How can a protein hold on to a surface where oily side chains lie among charged ones? Burying the oily groups usually pays, but shutting water away from a charge is costly unless a partner is there to meet it. That is the problem posed here by ubiquitin-conjugating enzyme E2 G2, at a site made of helix, strand and loop.

The target sequence is: MVGMALRRLMSEFKQLSKNPPEGILAGPVDEENFFEWDCLITGPEGTSFAGGLFPAKLFFNADYPLAPPKMKFTCNMFHPNIYPDGSVCISILHSGGDPTGYETSAEQWSPVQSVEKILISVLNLLAEPNVESPANVCAAKMMRENPSQFKEIAKDVVRKSLVRPELP

The binder, a nanobody, starts as: EVQLLESGGGLVQPGGSLRLSCAASGRTSDIDILAWFRQAPGKERELVSEIFRRGSTEYADSVKGRFTISRDNSKNTLYLQMNSLKPEDTAVYYCNAFIIKRYTYIEYWGQGTLVTVSS

The predicted pose of the binder on its target:
Amino acid sequence: MVGMALRRLMSEFKQLSKNPPEGILAGPVDEENFFEWDCLITGPEGTSFAGGLFPAKLFFNADYPLAPPKMKFTCNMFHPNIYPDGSVCISILHSGGDPTGYETSAEQWSPVQSVEKILISVLNLLAEPNVESPANVCAAKMMRENPSQFKEIAKDVVRKSLVRPELP
Amino acid sequence: EVQLLESGGGLVQPGGSLRLSCAASGRTSDIDILAWFRQAPGKERELVSEIFRRGSTEYADSVKGRFTISRDNSKNTLYLQMNSLKPEDTAVYYCNAFIIKRYTYIEYWGQGTLVTVSS
Repeated sequence: MVGMALRRLMSEFKQLSKNPPEGILAGPVDEENFFEWDCLITGPEGTSFAGGLFPAKLFFNADYPLAPPKMKFTCNMFHPNIYPDGSVCISILHSGGDPTGYETSAEQWSPVQSVEKILISVLNLLAEPNVESPANVCAAKMMRENPSQFKEIAKDVVRKSLVRPELP
Repeated sequence: EVQLLESGGGLVQPGGSLRLSCAASGRTSDIDILAWFRQAPGKERELVSEIFRRGSTEYADSVKGRFTISRDNSKNTLYLQMNSLKPEDTAVYYCNAFIIKRYTYIEYWGQGTLVTVSS
């Protein structure tokens, strides 16, 4: 399907390419996969993930921007709001309703949101996890109960992210 | 690099037709999207129509059913057939080539060709 979603994604790609926010790069894989983007996210300074280079993917449907994309890190991540398979769980990627009530203060998806806002929200999430509805219960528990061990694992994640980003 | 040269613009009465051409030269095999844009006096440049590497097409709502984009790969030429022209179609029409590069893009523009729809 090629339509308004593709036109919107093209516009966002041009904007993001001209003025990339610090710590993020993103773009479609190619014309065949314009609904699939490669992202590169750096770990924010002053966090357990500082210095990491984390590859991720965004997956869009033909009804974008009416529905949010799905986002998945393609490297190993250890974070309360990232599932073990890499899938990202944050409020900006949720549309419709109040699924838990715990995210009522956080901005949810709407058509005025953008890829740029998603990626900035993910950077903020790396710095300030939301522990109230964790996607990775083990990471959330460790962060609360054994923060030294959490930091050790996060540093290992950072180191592994720098060894080999195979490019397609 | 890609070079684009438009032709076919001119003066036409309302209800008339024109066919625009855009000759592409250089590394044309790298082009992912070919497009026509237009810019009316005092307005921002707007997308008119585009054709993708695999042949799918898109049109602005204001031109659907009246304009047809096509290309001839053997001549590296993009066309815009404009029928049922209205005074609102008066603009400089630009050819555009778009090449996707991982996290960025390369874009080429022609110099434009003027279309005037007036009685």

Residues are numbered sequentially along each chain, not by an antibody scheme, and CDR1, CDR2 and CDR3 are the binder's variable loops. Every structure and binding outcome here is computed; none is measured. Each round makes substitutions in the best binder so far, called the parent sequence.

Problem: The starting binder has no reliable modelled pose, so the contacts of F98 in CDR3 are unknown. Is the F98→Q variant predicted to hold on to the target more tightly?

Solution: Seemingly yes, by a large margin, and it becomes the parent sequence. A pose emerges in which Q98 grazes the target's M10. So light a contact does not explain the gain.

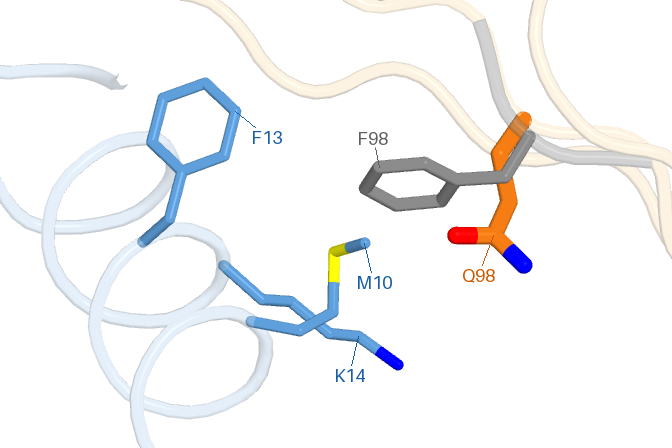
F98→Q beside the target's M10, F13 and K14, with the old side chain gray, the new one orange and target residues blue. Each close-up shows one of several predicted models, with close polar atoms joined by dashes; the description keeps to bonds found in a majority of the models.

Problem: E107 in CDR3 forms a salt bridge with the target's K14. Explain how E107→T changes predicted binding.

Solution: It erodes it severely, and the parent sequence stays. No dependable pose remains. Threonine is short and uncharged, so the lost charge pair is the likely cause.

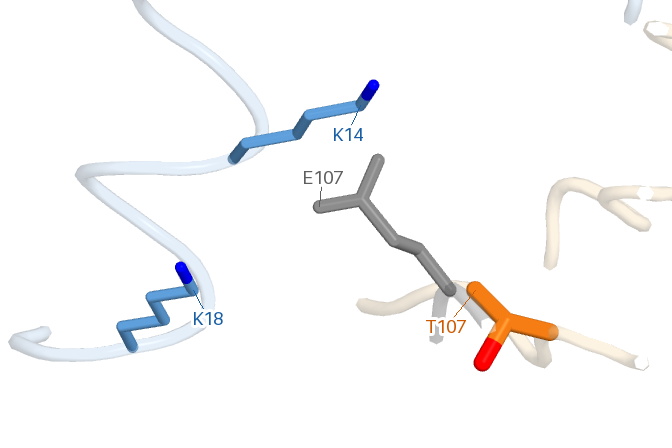
E107→T with the target's K14 and K18.

Problem: Y103 in CDR3 lies against the target's strand residues L25, A26 and D38. Is Y103→V likely to strengthen binding?

Solution: No, it probably weakens it greatly, and valine is not kept. The model cannot place this variant with confidence. A small branched side chain presumably cannot cover the surface that a flat ring does.

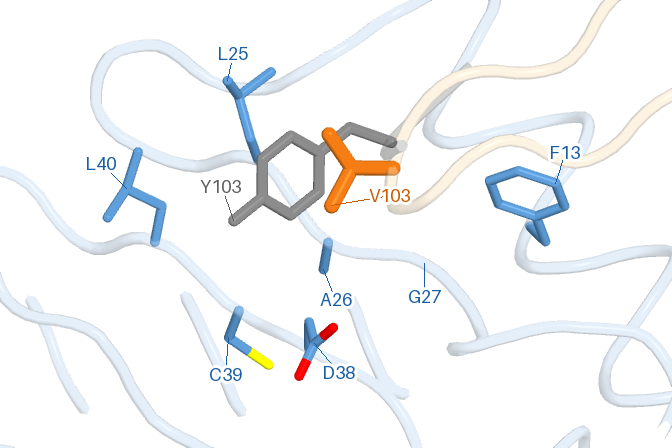
Y103→V with target residues including L25, A26 and D38.

Problem: D32 in CDR1 presses against the target's E31, putting like charges close together. Does D32→N favour predicted binding or disfavour it?

Solution: Neither, it seems, so the parent sequence stands. N32 still rests on E31, and the binder's F52 now meets the target's E32. Removing this repulsion is apparently not enough to help.

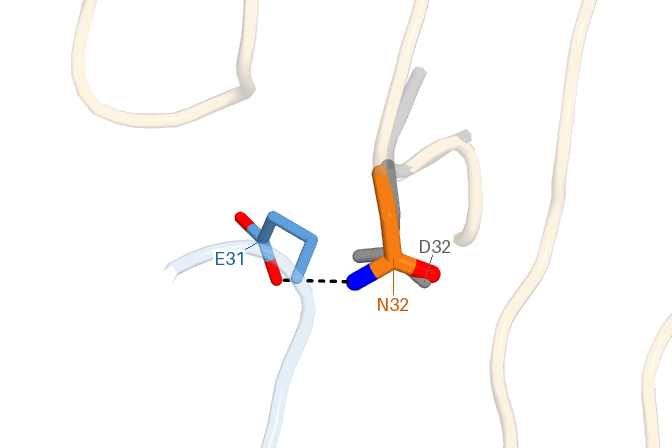
D32→N beside the target's E31.

Problem: Neither S56 in CDR2 nor I99 in CDR3 touches the target consistently. Is the S56→I + I99→V variant predicted to grip more tightly?

Solution: Seemingly not; its grip loosens sharply, and both substitutions are dropped. The pose becomes uncertain, which the old contacts do not explain.

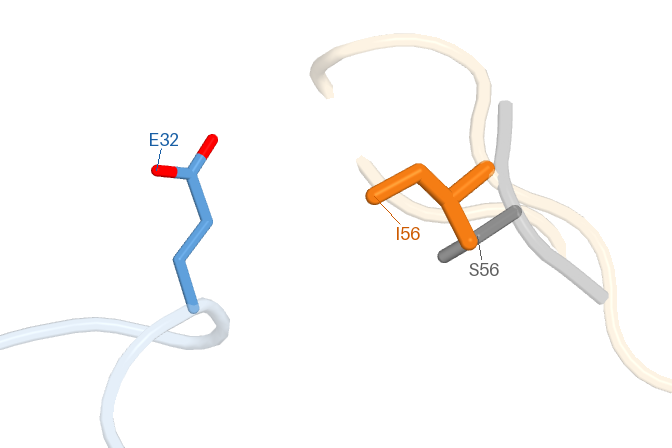
S56→I near the target's E32.

Problem: In CDR3, I100 nestles against the target's F13, E31 and F34, Y103 covers the strands, and T104 skims the target's F13 and S17. How does I100→Y + Y103→L + T104→E change predicted binding?

Solution: It erodes it badly, and none is kept. No trustworthy pose survives. Losing the ring at 103 may suffice, although added bulk at 100 or charge at 104 could contribute.

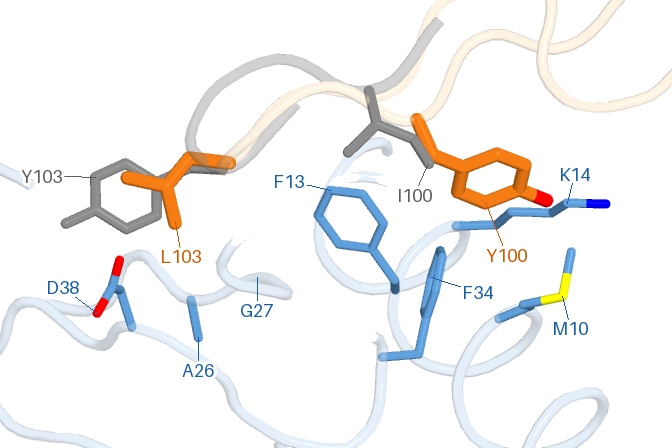
Y103→L + I100→Y with target residues including F13, A26, F34 and D38.

Problem: The binder's I100 and Y103 both touch largely nonpolar patches, with the target's acidic E31 and D38 alongside. Is I100→K + Y103→R likely to strengthen binding?

Solution: No, it probably weakens it greatly, and the parent sequence stays. The variant finds no settled position. Burying positive charges may cost more than the nearby acids repay, but the two substitutions cannot be judged separately.

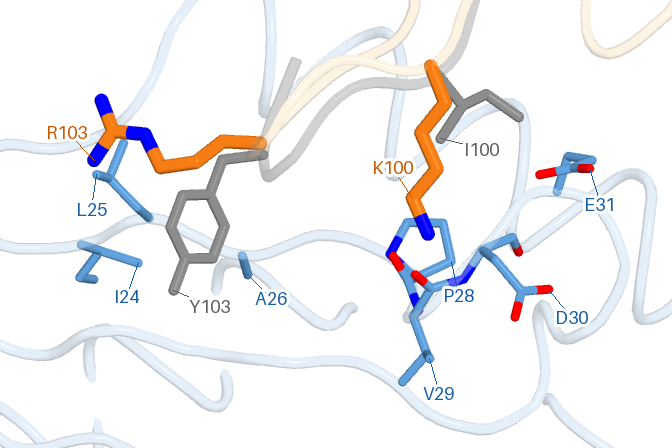
Y103→R + I100→K laid onto the parent's pose, with target residues including L25, A26, D30 and E31.

Problem: I33 in CDR1 brushes the target's M10 and E31, and T104 brushes its F13 and S17. Y105 in CDR3 lies on the target's M10, F13 and K14, with a backbone hydrogen bond to S17. Does I33→M + T104→S + Y105→L favour predicted binding or disfavour it?

Solution: It disfavours it, and the set is discarded. M33 settles on M10, S104 behaves like the threonine, and L105 loses M10 but keeps its other partners. The binder's E58 gains a salt bridge to the target's R7, and the repulsion at the binder's D32 disappears. Losing the ring at 105 may outweigh these gains, though no variant tests that alone.

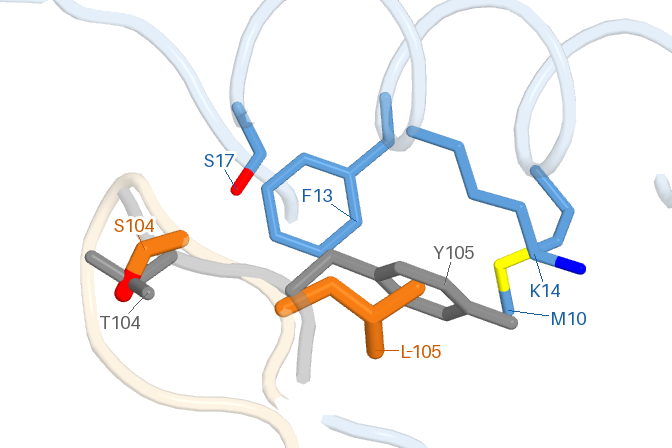
Y105→L + T104→S with the target's M10, F13, K14 and S17.

Problem: The binder's Y103 touches the target's polar D38 as well as L25 and A26. Is the Y103→N variant predicted to hold on more tightly?

Solution: Seemingly not; its grip loosens greatly, so tyrosine stays. There is no credible pose. A small polar group appears to replace the ring no better than a small oily one.

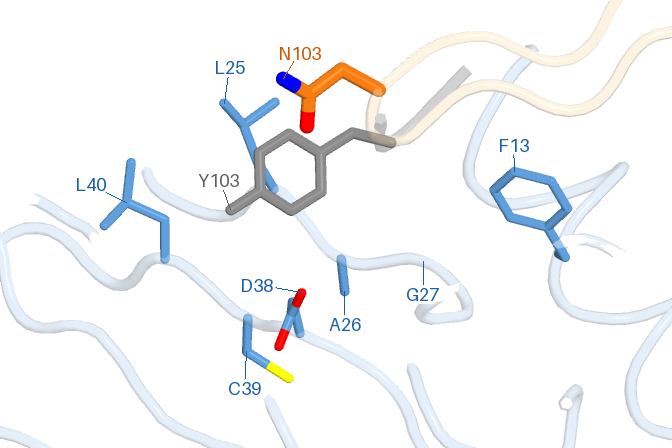
Y103→N with target residues including L25, A26 and D38.

Problem: R53 in CDR2 forms a salt bridge with the target's E31, while the binder's Y103 covers the strands and Y105 the helix. Explain briefly how R53→M + Y103→N + Y105→F changes predicted binding.

Solution: It erodes it heavily, and nothing carries forward. The pose is again unresolved. Y103→N does this by itself, so we learn little about the other two.

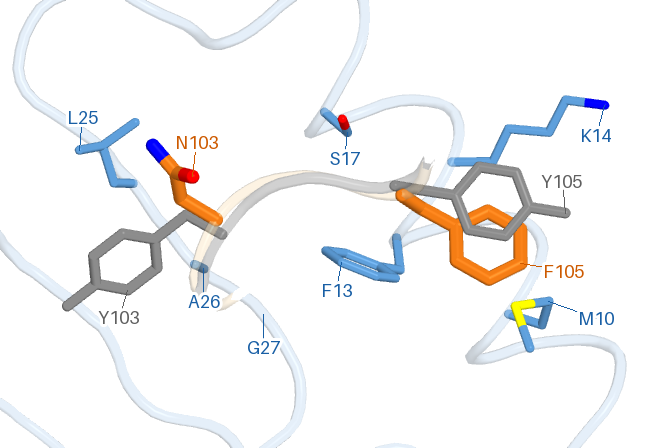
Y103→N + Y105→F laid onto the parent's pose, with target residues including F13, K14, L25 and A26.

Problem: The binder's S56 has no lasting contact, and its Q98 only grazes the target's M10. Is S56→A + Q98→E likely to strengthen binding?

Solution: No, it probably weakens it, and the parent sequence is unchanged. A56 still has no regular partner, and E98 still grazes M10. The contacts offer no explanation, though a charge beside methionine may be unwelcome.

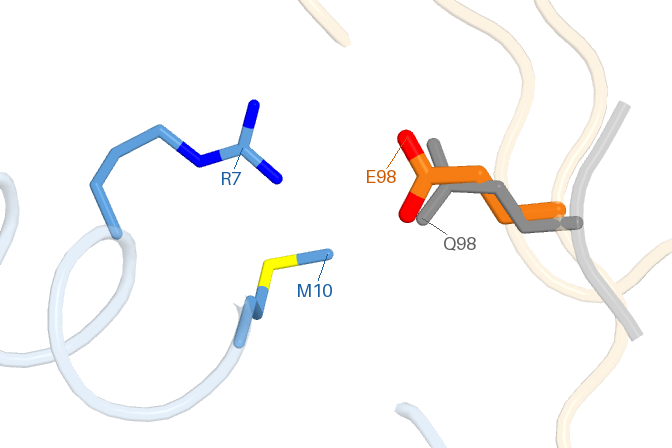
Q98→E with the target's R7 and M10.

Problem: The binder's I33 lightly touches the target's M10 and E31, R54 in CDR2 leans on the target's E32, and Y103 lies on the strands. Does I33→R + R54→N + Y103→I favour predicted binding or disfavour it?

Solution: It strongly disfavours it, and all three are dropped. No firm pose is found. The result fits a need for a ring at 103, without clearing the other substitutions.

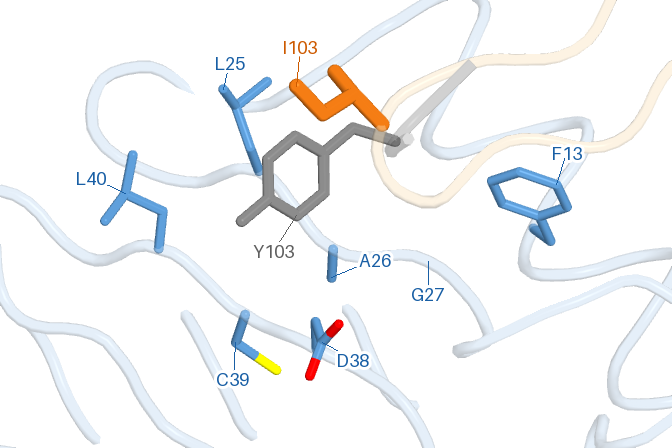
Y103→I laid onto the parent's pose, with target residues including L25, A26 and D38.

Problem: The binder's D32 still crowds the target's like-charged E31, and Y103 still touches the target's L25, A26 and D38. Is the D32→S + Y103→F variant predicted to hold on more tightly?

Solution: Seemingly yes, and it becomes the parent sequence. S32 hydrogen-bonds to E31, while F103 keeps the tyrosine's contacts and reaches the target's L40. In CDR2, F52 meets the target's E32, R53 packs against E31, and R54 gains a salt bridge to the target's D30. Both a friendlier partner for the acidic loop and an oilier ring could help, so the credit cannot be divided.

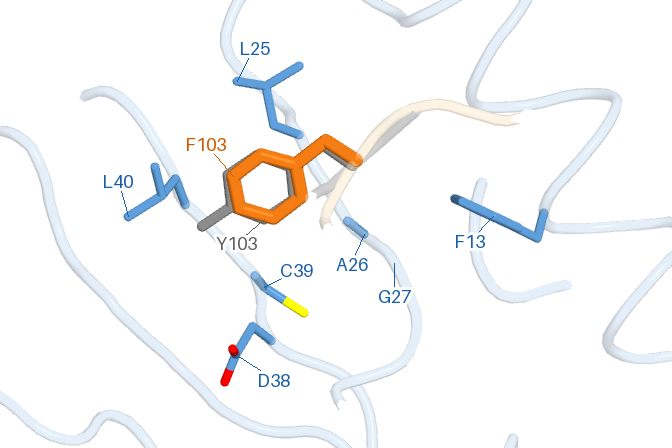
Y103→F with target residues including L25, A26, D38 and L40.

Problem: The binder's R54 now forms salt bridges with the target's D30 and E32, and also meets E32 through packing and a backbone hydrogen bond. F103 covers the strands. How does R54→D + F103→R change predicted binding?

Solution: It erodes it drastically, and neither is kept. The model loses confidence in the pose. Aspartate would face an acidic loop and arginine a mostly oily patch, so either could be responsible.

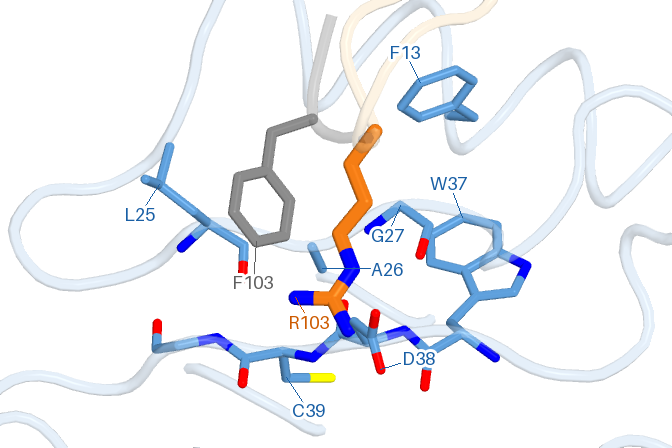
F103→R laid onto the parent's pose, with target residues including L25, A26, D38 and L40.

Problem: The binder's F52 rests on the target's E32, Q98 grazes its M10, and I100 touches its F13, E31 and F34. Is F52→R + Q98→F + I100→L likely to strengthen binding?

Solution: Yes, likely, and all three enter the parent sequence. R52 lies along the target's E31 and E32 and hydrogen-bonds to the E31 backbone. F98 covers the target's M10, F13 and K14, and L100 sits on its F13, P28, D30 and E31. The binder's I33 closes onto E31, and T104 and Y105 engage the target's S17, though the S32 hydrogen bond and R54 salt bridges vanish. Fuller packing may explain the gain, but no substitution is isolated. Since F98 also belongs to the unplaced starting binder, its value seems to depend on the rest of the sequence.

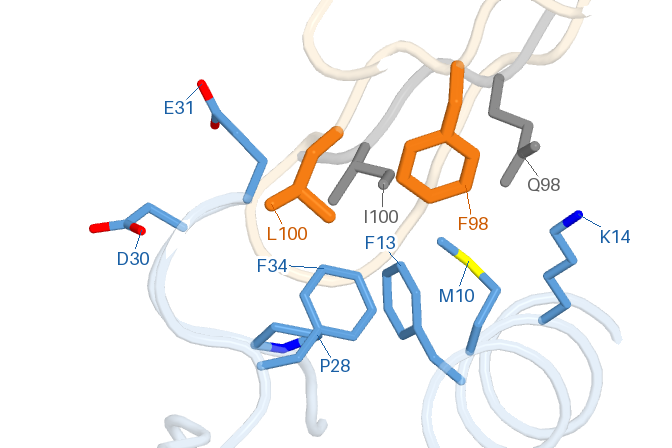
I100→L + Q98→F with target residues including M10, F13, K14, P28 and E31.

Problem: The binder's L100 spans the target's F13, P28, D30 and E31. Does L100→S favour predicted binding or disfavour it?

Solution: It disfavours it greatly, so leucine stays. S100 only skims D30 and E31. The binder's R54 and S56 lose hydrogen bonds to the target's E32, and F98 leaves K14. New contacts with the target's M10 and F34 do not compensate. Serine is probably too small and polar to fill the space beside F13.

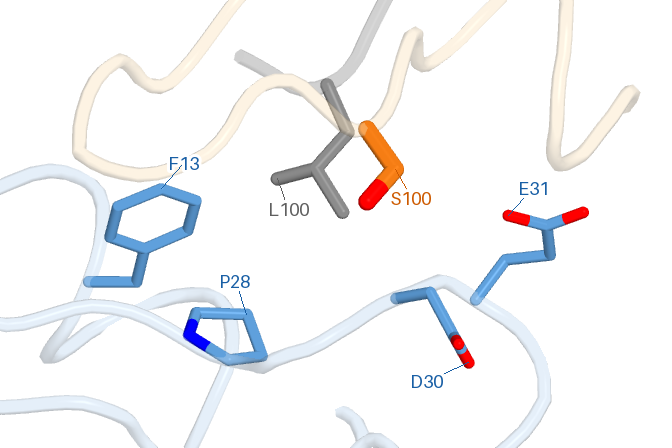
L100→S with the target's F13, P28, D30 and E31.

Problem: The binder's F103 lies across the target's L25, A26, D38 and L40. Is the F103→H variant predicted to hold on more tightly?

Solution: Seemingly not; its grip loosens markedly, and phenylalanine stays. H103 retains only L25, and the binder's T104 loses its hydrogen bond to the target's S17. A smaller, more polar ring apparently cannot cover this patch.

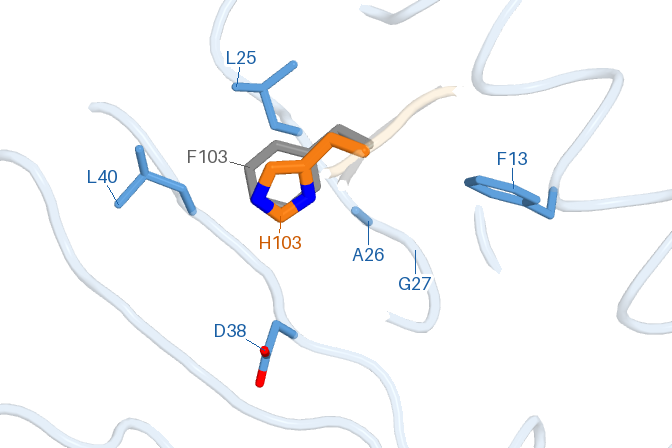
F103→H with target residues including L25, A26, D38 and L40.

The best design overall carries D32→S + F52→R + I100→L + Y103→F, with position 98 back at phenylalanine. It has a confidently modelled interface and is predicted to bind far better than the start.

Its sequence is: EVQLLESGGGLVQPGGSLRLSCAASGRTSDISILAWFRQAPGKERELVSEIRRRGSTEYADSVKGRFTISRDNSKNTLYLQMNSLKPEDTAVYYCNAFILKRFTYIEYWGQGTLVTVSS

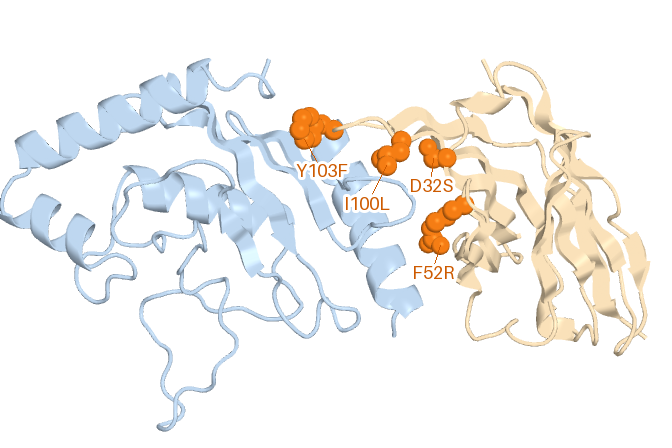
The final complex, with the target pale blue, the binder pale orange and side chains that differ from the start as orange spheres.

What does this target want? The predictions favour an interface carried chiefly by CDR3: a six-membered aromatic ring at 103 over the target's strands, a branched hydrophobic side chain at 100 beside the target's F13, and glutamate at 107 paired with its K14. The best design also lays F98 and Y105 on the helix, with T104 hydrogen-bonded to the target's S17. Against the acidic loop from D30 to E32, it offers neutral S32, arginines at 52 to 54 and the hydroxyl of S56, although the separate value of these helix and loop contacts is less certain. The predictions argue against replacing the ring at 103 with a small or polar side chain, shrinking 100 to serine, or giving up the acid at 107.